# Shaping a minibinder against a MucBP domain

A glutamine on a loop of the target sits in the middle of this site, with acidic side chains nearby and a stretch of β-sheet alongside. The target is a MucBP domain-containing protein from Bacilli, and the sequence here may be just one domain of it.

Target sequence: VTFTYTRNVENAGDITVNYVDTEGAVIHDPQTVSGKIGEAYDVSTEEYKLEIDGYTLDEGQLPTNMTGTFSTQPQNVTFTYTRNV

Starting minibinder, 92 residues: SEELRKAIAEAIAAWIKEVEANPDATEEERKLARRLRIQAKVFAQTGYLPDAFQSREVRELLGRAFKKDLSPEQVRAFQDFMREQGIELLDN

The two are predicted to dock like this:
């Protein structure tokens, strides 16, 4: 290929932290984490791994990518909750 | 793209039913089926890629099921989507 489009390697794709119930309904607004390619991220903290009233975090569905490194691609980290009641 | 997400979720659901019906399914297959039951539904609704797809083993396993249940065009579209997410599906 003679031409390629390259992303600025310092700008990573964002991490979007999603909050859903077991049916896929969004139960809290997503949060966004930005950084540079190669930098570490950690969304396992209480700032991102939320306690949500009326729901219990489904520990069997915890994402394996709660920590990692920023890359050129956007990434999703999804916390799944069971609705109480 | 929404049609593709639903087709993929249905292929995963079919695979889950096969695992649940198979008395010889491994514990790993059963655990994967339980995770995908929710994650495929979430994917169909939101487009959020199942976390299980981070595993190369899982991608290879499901890739065979996808080739059985999806058209070649759908498989190619999904492979392109996965590559955009930084995940490579190996055909071979």
């Amino acid at each position: 290929v003679t031409f390629t489009y390259t992303r600025n390697v310092e700008n990573a794709g964002d991490i979007t932290v999603n909050y859903v119930d077991t049916e896929g309904a969004v139960i809290h607004d997503p949060q966004t984490v930005s950084g540079k390619i190669g930098e570490a991220y950690d969304v396992s903290t209480e700032e991102y791994k939320l306690e949500i009233d009326g729901y219990t975090l489904d520990e069997g569905q915890l994402p394996t990518n709660m920590t990692g490194t920023f890359s050129t691609q956007p990434q999703n980290v999804t916390f799944t909750y069971t609705r109480n009641v | 793209s929404e049609e593709l997400r639903k087709a993929i979720a249905e292929a995963i659901a079919a695979w889950i039913k096969e695992v649940e019906a198979n008395p010889d399914a491994t514990e790993e297959e059963r655990k994967l089926a339980r995770r995908l039951r929710i994650q495929a539904k979430v994917f169909a609704q939101t487009g959020y890629l199942p976390d299980a797809f981070q595993s190369r083993e899982v991608r290879e396993l499901l890739g065979r099921a996808f080739k059985k249940d999806l058209s070649p065009e759908q498989v190619r579209a999904f492979q392109d989507f996965m590559r955009e997410q930084g995940i490579e599906l190996l055909d071979n």

That glutamine is Gln61, and the binder meets it with helix 2. Along this helix, Arg35 hydrogen-bonds to the backbone of target Gly60, Ile38 rests against target Thr22 and Gln61, and Gln39 hydrogen-bonds to Gln61. Further on, Lys41 forms a salt bridge with target Glu23, Val42 covers target Val20, and Gln45 lies against target Gly24. In the following binder loop, Tyr48 engages target Asn18 and Val20, while Asp51 meets target Pro63 and Thr64.

All structures and effects on binding described here come from computational prediction, with nothing measured at the bench. Changes are always in the binder, and each mutant is compared with its parent, the best design so far.

## 1. Arg35 to Ser, Lys41 to Arg, Gln54 to Met

Changing Arg35 to Ser, Lys41 to Arg and Gln54 to Met gives a mutant that underperforms in silico. Serine is probably too short to reach the backbone of target Gly60, whereas arginine at 41 keeps the charge that pairs with target Glu23. The parent's Gln54 only grazes target Thr64 and Asn65. The mutant cannot be placed reliably on the target, and no single change can be blamed.

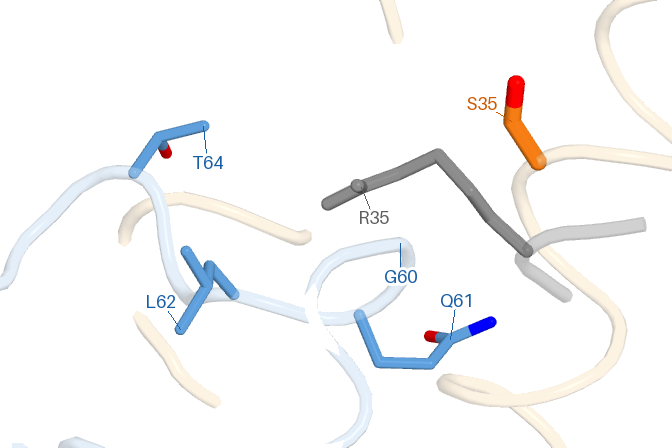
Arg35 to Ser, overlaid on the parent's pose, with the old side chain gray, the new one orange and target Gly60, Gln61, Leu62 and Thr64 blue. Dashes in these pictures mark polar contacts in a single prediction; a bond that most other predictions lack is treated as absent in the text.

## 2. Arg34 to Tyr, Tyr48 to His

Arg34 to Tyr with Tyr48 to His is predicted to be harmful. In the parent, Arg34 just brushes target Gln61, while Tyr48 hydrogen-bonds to target Asn18 and lies across it and Val20. A smaller ring might cover that strand less well, but the mutant's binding mode is uncertain and either change could be responsible.

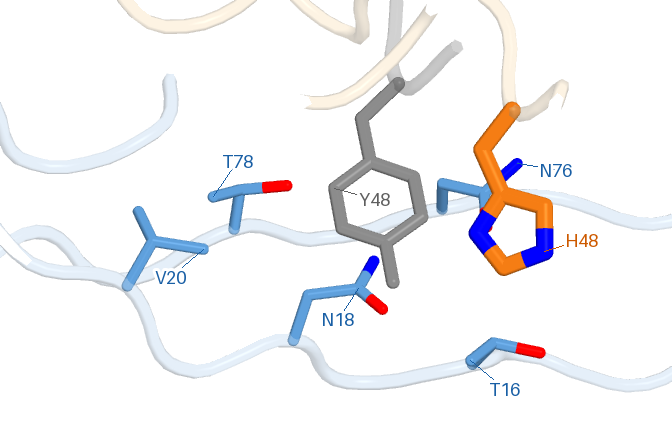
Tyr48 to His beside target Asn18, Val20 and Asn76.

## 3. Arg35 to Gln, Val42 to His, Arg83 to Gln

This mutant combines Arg35 to Gln, Val42 to His and Arg83 to Gln, and it underperforms in silico. It removes the positive charge near target Gly60 and puts a polar ring where valine meets target Val20. Both seem likelier causes than losing Arg83, which hardly reaches target Gln73, though there is no dependable model of the complex to check against.

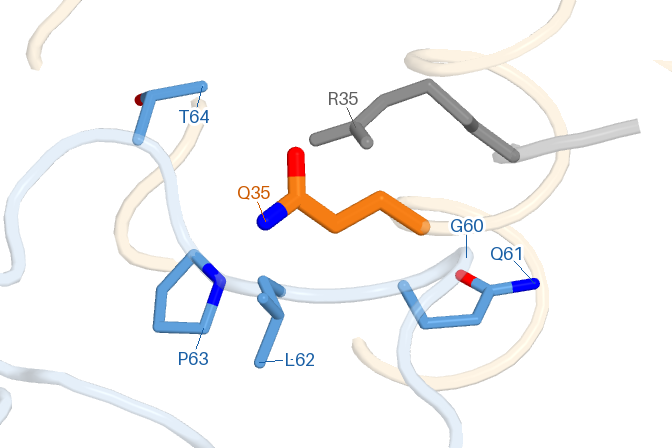
Arg35 to Gln beside the target loop from Gly60 to Thr64.

## 4. Phe43 to Tyr

Phe43 to Tyr is predicted to be harmless, with no gain either. Although the position is on helix 2, neither ring makes lasting contact with the target, so the added hydroxyl has no evident partner there. The parent keeps phenylalanine.

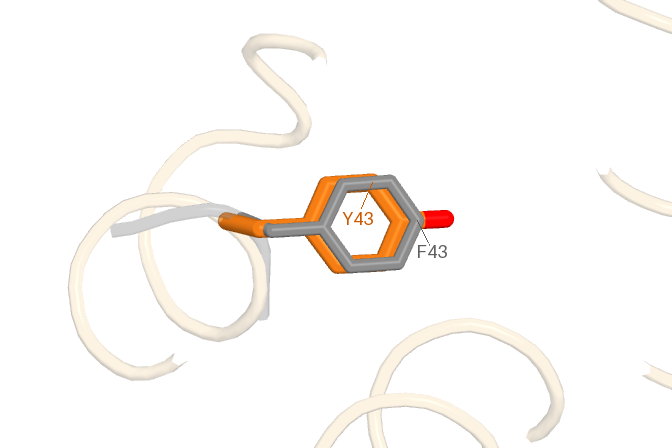
Phe43 to Tyr, with no target residue close enough to draw.

## 5. Ile16 to Ala, Arg35 to Glu

Together, Ile16 to Ala and Arg35 to Glu underperform in silico. Ile16, in helix 1, has no consistent contact with the target. Glutamate at 35 reverses the charge and cannot donate a hydrogen bond to the backbone of target Gly60. The mutant finds no convincing pose, and this result alone cannot separate the changes.

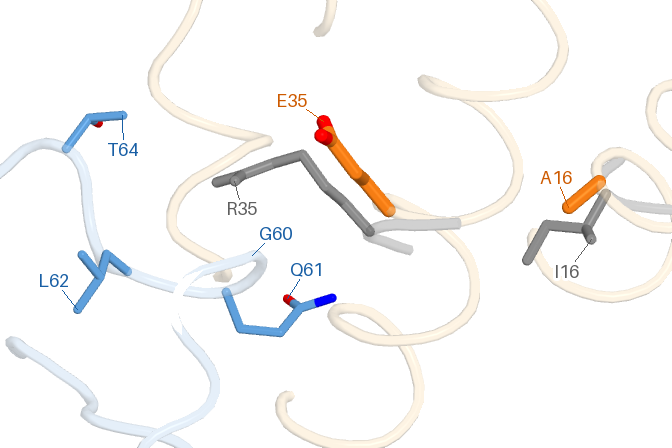
Arg35 to Glu and Ile16 to Ala, overlaid on the parent's pose, with target Gly60, Gln61, Leu62 and Thr64.

## 6. Ile16 to Ala

On its own, Ile16 to Ala outperforms the parent in silico and is carried forward. Alanine makes no steady target contact either, but binder Arg34 gains a salt bridge with target Asp58, and Arg35 now leans on target Gln61. A smaller side chain in helix 1 may let helix 2 settle differently. This also points to Glu35 as the liability in mutant 5.

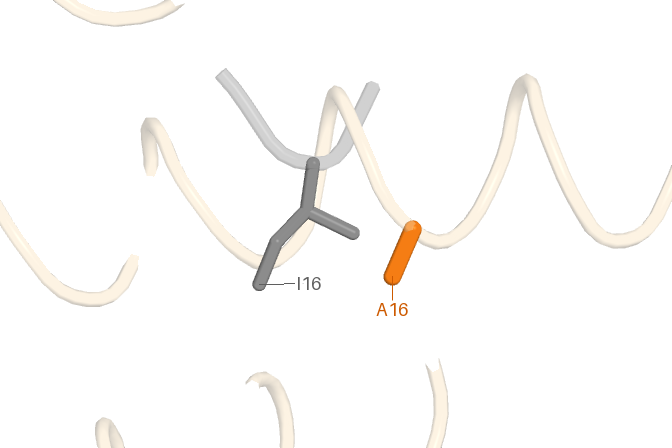
Ile16 to Ala, with no target residue within drawing range.

## 7. Asp51 to Glu

Asp51 to Glu is predicted to be very harmful. The parent's aspartate nestles against target Pro63 and Thr64, hydrogen-bonding to both the backbone and the side chain of the threonine. Glutamate keeps the charge, yet no reliable complex emerges. Its extra methylene probably pushes the carboxylate out of register.

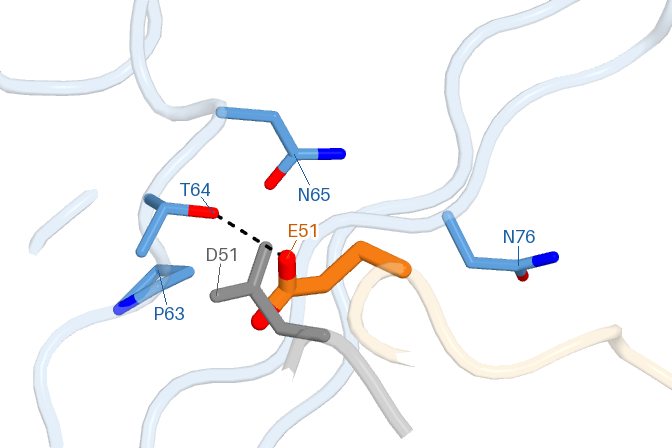
Asp51 to Glu near target Pro63, Thr64, Asn65 and Asn76.

## 8. Asp51 to Gln

With Asp51 changed to Gln, the design underperforms in silico. Glutamine can form hydrogen bonds, but it is neutral and as long as glutamate, and the binder's placement is again unresolved. The shared result suggests that target Thr64 suits the shorter reach of aspartate.

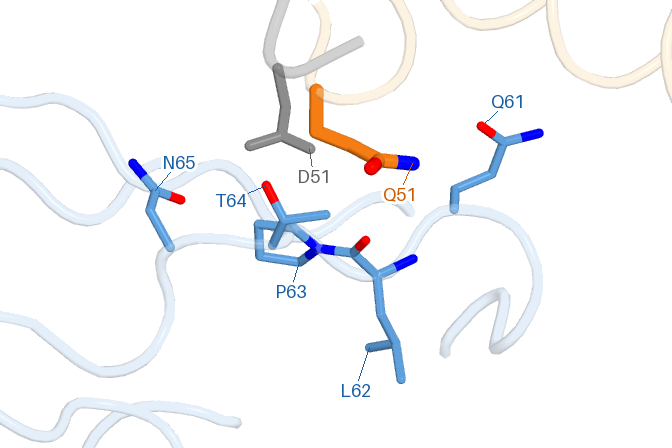
Asp51 to Gln beside the target loop from Gln61 to Asn65.

## 9. Gln45 to Glu

Gln45 to Glu comes out neutral in silico and is not kept. Either side chain lies against target Gly24, as their similar shapes would suggest. Binder Lys41 loses its salt bridge with target Glu23, perhaps because the new carboxylate competes for it, so that bridge may be dispensable.

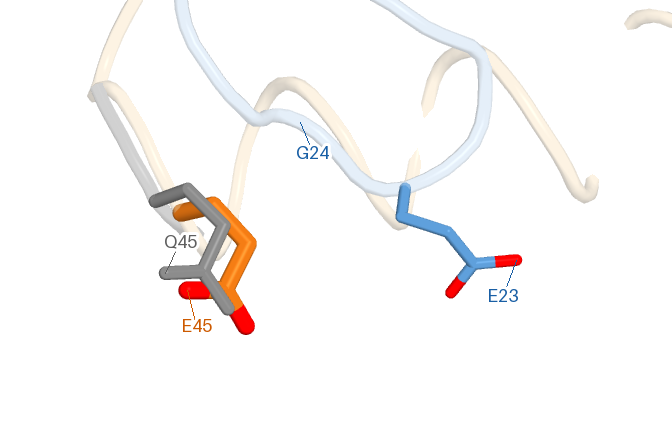
Gln45 to Glu next to target Glu23 and Gly24.

## 10. Ile87 to Leu

Ile87 to Leu is predicted to be helpful, and this mutant becomes the parent. The position is in a loop near the binder's C terminus, where neither isomer holds a contact with the target. The contacts do not explain the gain.

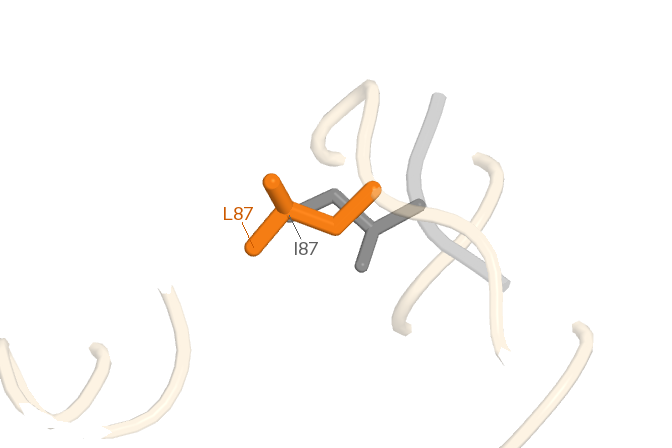
Ile87 to Leu, with no target residue near enough to show.

## 11. Ile38 to Leu, Gln39 to Arg

Pairing Ile38 to Leu with Gln39 to Arg makes the design underperform badly in silico. Both original residues engage target Gln61, the isoleucine by fitting against it and Thr22, the glutamine by a hydrogen bond. Leucine branches differently and arginine is longer and charged, so either could spoil the fit. No trustworthy pose remains to show which.

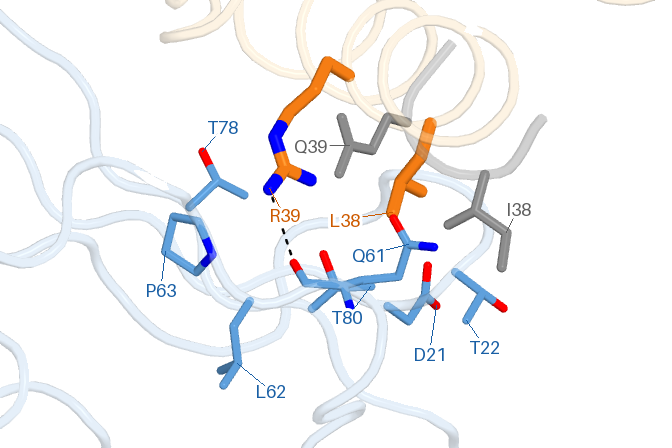
Ile38 to Leu and Gln39 to Arg, with target residues including Thr22, Gln61 and Pro63.

## 12. Arg34 to Tyr

Taken alone, Arg34 to Tyr is predicted to be harmful. Tyrosine still reaches target Asp58, but a hydrogen bond replaces the salt bridge, which suggests that the charge matters. This change might also account for mutant 2, although that had a different parent, so the effect of His48 remains unknown.

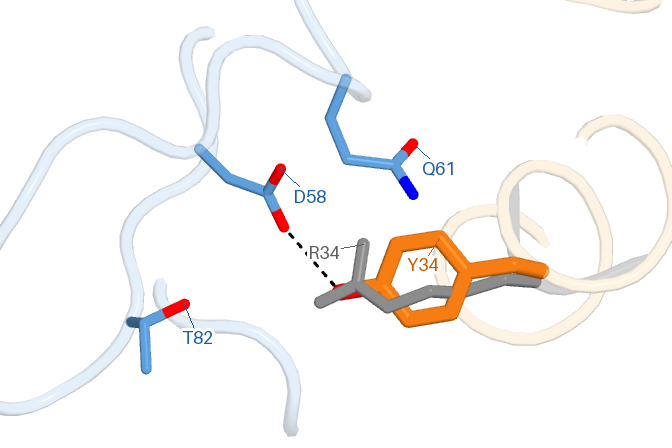
Arg34 to Tyr with target Asp58, Gln61 and Thr82.

## 13. Arg35 to Gly

The Arg35 to Gly mutant underperforms by a wide margin in silico. Where arginine lies against target Gln61, glycine scarcely makes contact, and binder Asp51 also loses its packing against target Thr64. Glycine may loosen helix 2 as well as removing contact surface.

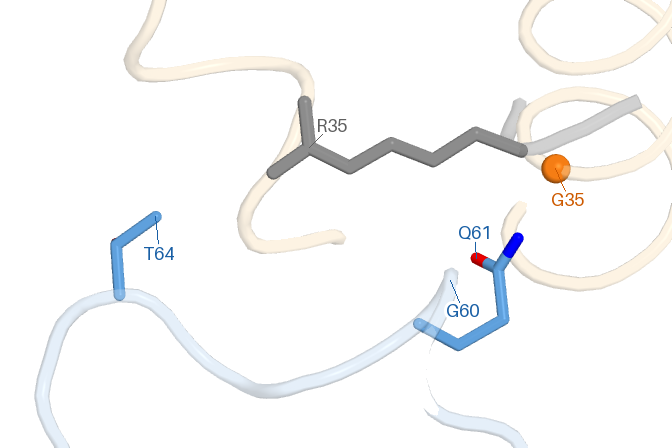
Arg35 to Gly opposite target Gly60, Gln61 and Thr64.

## 14. Gln39 to Lys, Val42 to Met, Thr46 to Leu

The combination of Gln39 to Lys, Val42 to Met and Thr46 to Leu is predicted to be strongly harmful. In the parent, Gln39 hydrogen-bonds to target Gln61, Val42 sits on target Val20 and Gly24, and Thr46 skims the same patch. Larger side chains could hold the helix off this surface, or the lost amide could be the problem. The complex is too uncertain to decide.

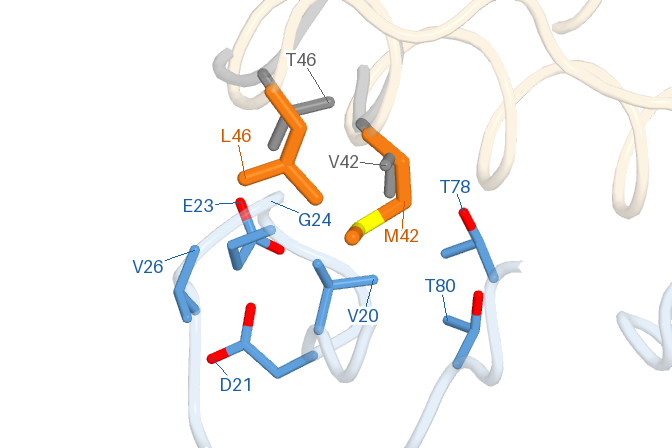
Val42 to Met and Thr46 to Leu, overlaid on the parent's pose, near target Val20, Glu23 and Gly24.

## 15. Tyr48 to Leu, Ala77 to Glu

Tyr48 to Leu with Ala77 to Glu outperforms the parent in silico, and both changes are kept. Leucine gives up the hydrogen bond to target Asn18 and the contact with Val20, settling against Asn18 and Asn76 instead. That hydrogen bond therefore appears unnecessary. Position 77, in helix 4, stays off the interface, but its share of the gain cannot be separated from leucine's.

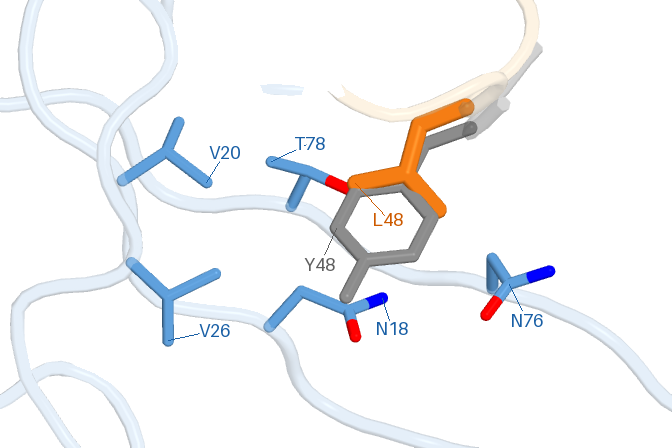
Tyr48 to Leu over target Asn18, Val20 and Asn76.

## 16. Ala65 to Ile, Asp69 to Arg, Gln79 to Arg

Ala65 to Ile, Asp69 to Arg and Gln79 to Arg are jointly predicted to be helpful and pass into the parent. None of these positions in helices 3 and 4 engages the target steadily, before or after, so direct contacts offer no explanation. Added positive charge might suit this acidic target, or the binder's own fold might benefit.

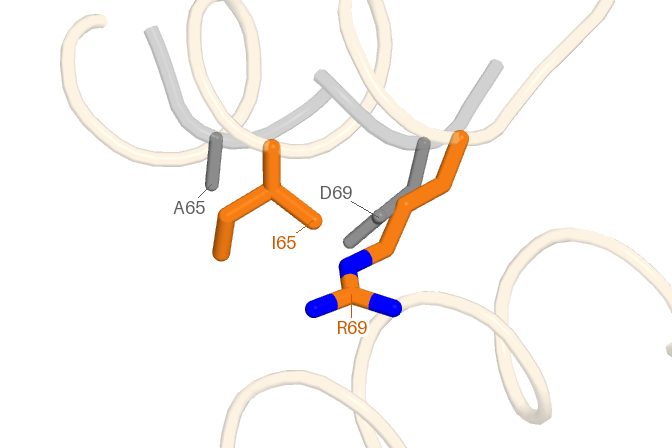
Ala65 to Ile and Asp69 to Arg, with no target residue close enough to appear.

## 17. Asp51 to Ala

Changing Asp51 to Ala causes the design to underperform severely in silico. The hydrogen bonds to target Thr64 and the packing against Pro63 and Thr64 all disappear. Since longer side chains also fare worse, the site seems to need both the polar tip and the length of aspartate.

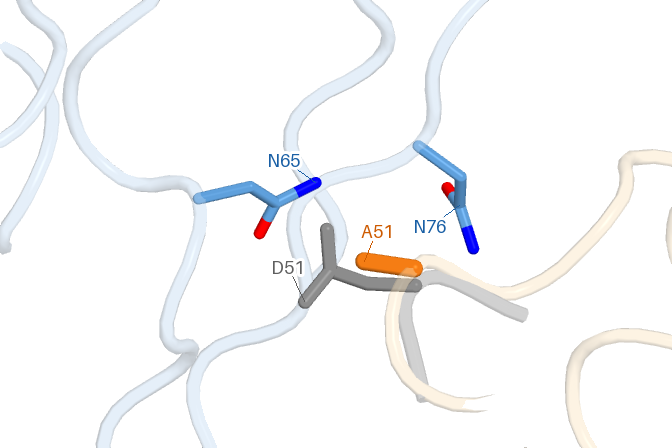
Asp51 to Ala, with the parent overlaid on the mutant's pose, near target Asn65 and Asn76.

## 18. Ile38 to Gln

Ile38 to Gln is predicted to be highly harmful. Isoleucine offers a compact nonpolar surface to target Thr22 and Gln61, and with a flexible polar residue in its place the binder has no well-defined position. Hydrophobic packing here probably anchors helix 2, and mutant 11 leaves open whether leucine could supply it.

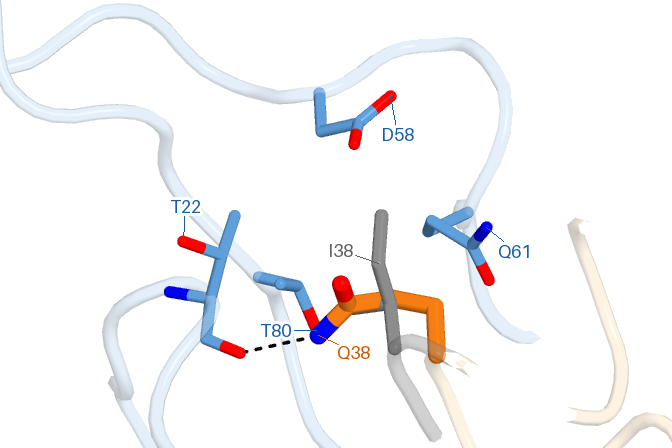
Ile38 to Gln among target Thr22, Asp58, Gln61 and Thr80.

## 19. Arg35 to Asp

Arg35 to Asp greatly underperforms in silico. Aspartate is probably too short to lie along target Gln61, and it brings negative charge toward the loop carrying target Asp58. No credible pose is available to confirm this, but it fits the losses in every mutant with serine, glutamine, glutamate or glycine here.

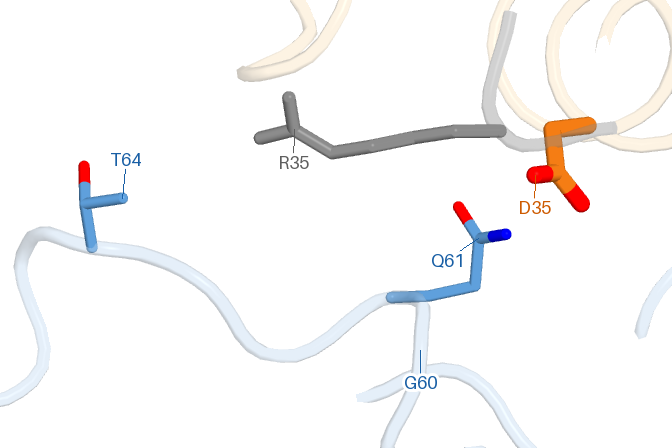
Arg35 to Asp near target Gly60, Gln61 and Thr64.

## What this target wants from a binder

The best design is mutant 16, which far outperforms the starting binder in silico. It carries Ile16 to Ala, Tyr48 to Leu, Ala65 to Ile, Asp69 to Arg, Ala77 to Glu, Gln79 to Arg and Ile87 to Leu, and its interface is predicted with confidence.

Final sequence: SEELRKAIAEAIAAWAKEVEANPDATEEERKLARRLRIQAKVFAQTGLLPDAFQSREVRELLGRIFKKRLSPEQVREFRDFMREQGLELLDN

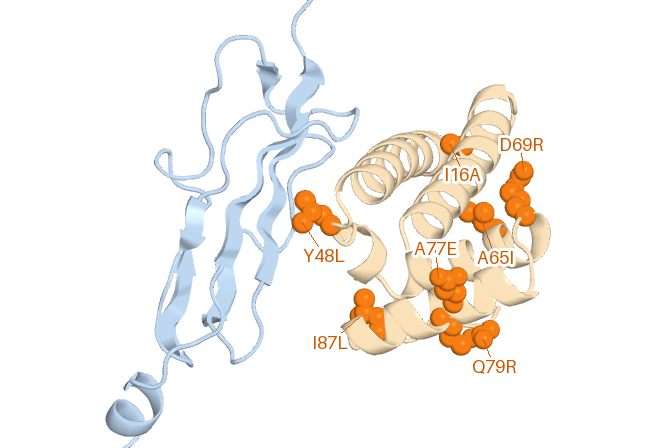
The whole final complex, with the target pale blue, the binder pale orange and the side chains that differ from the start as orange spheres.

The predictions favor a helix fitted around target Gln61, followed by a loop that grips target Thr64. Single changes give the firmest guidance: a positive charge at binder position 34 for target Asp58, a long arginine at 35 against Gln61, a nonpolar isoleucine at 38 against Thr22 and Gln61, and a short aspartate at 51 for Pro63 and Thr64.

The case for the other binder positions is less direct. The best model keeps Gln39 hydrogen-bonded to target Gln61, Val42 on target Val20 and Gly24, and Gln45 and Thr46 against Gly24. Leucine at 48 suits target Asn18 and Asn76 without a hydrogen bond, and Lys41 pairs with target Glu23, though that bridge seems optional. Positions away from the interface also deserve attention, since most of the retained changes lie there.

The predictions argue against short or acidic residues at 35, loss of the charge at 34, a polar residue at 38, and lengthening or trimming Asp51. More tentatively, they disfavor basic residues at 39 and larger ones at 42, which appear only alongside other changes.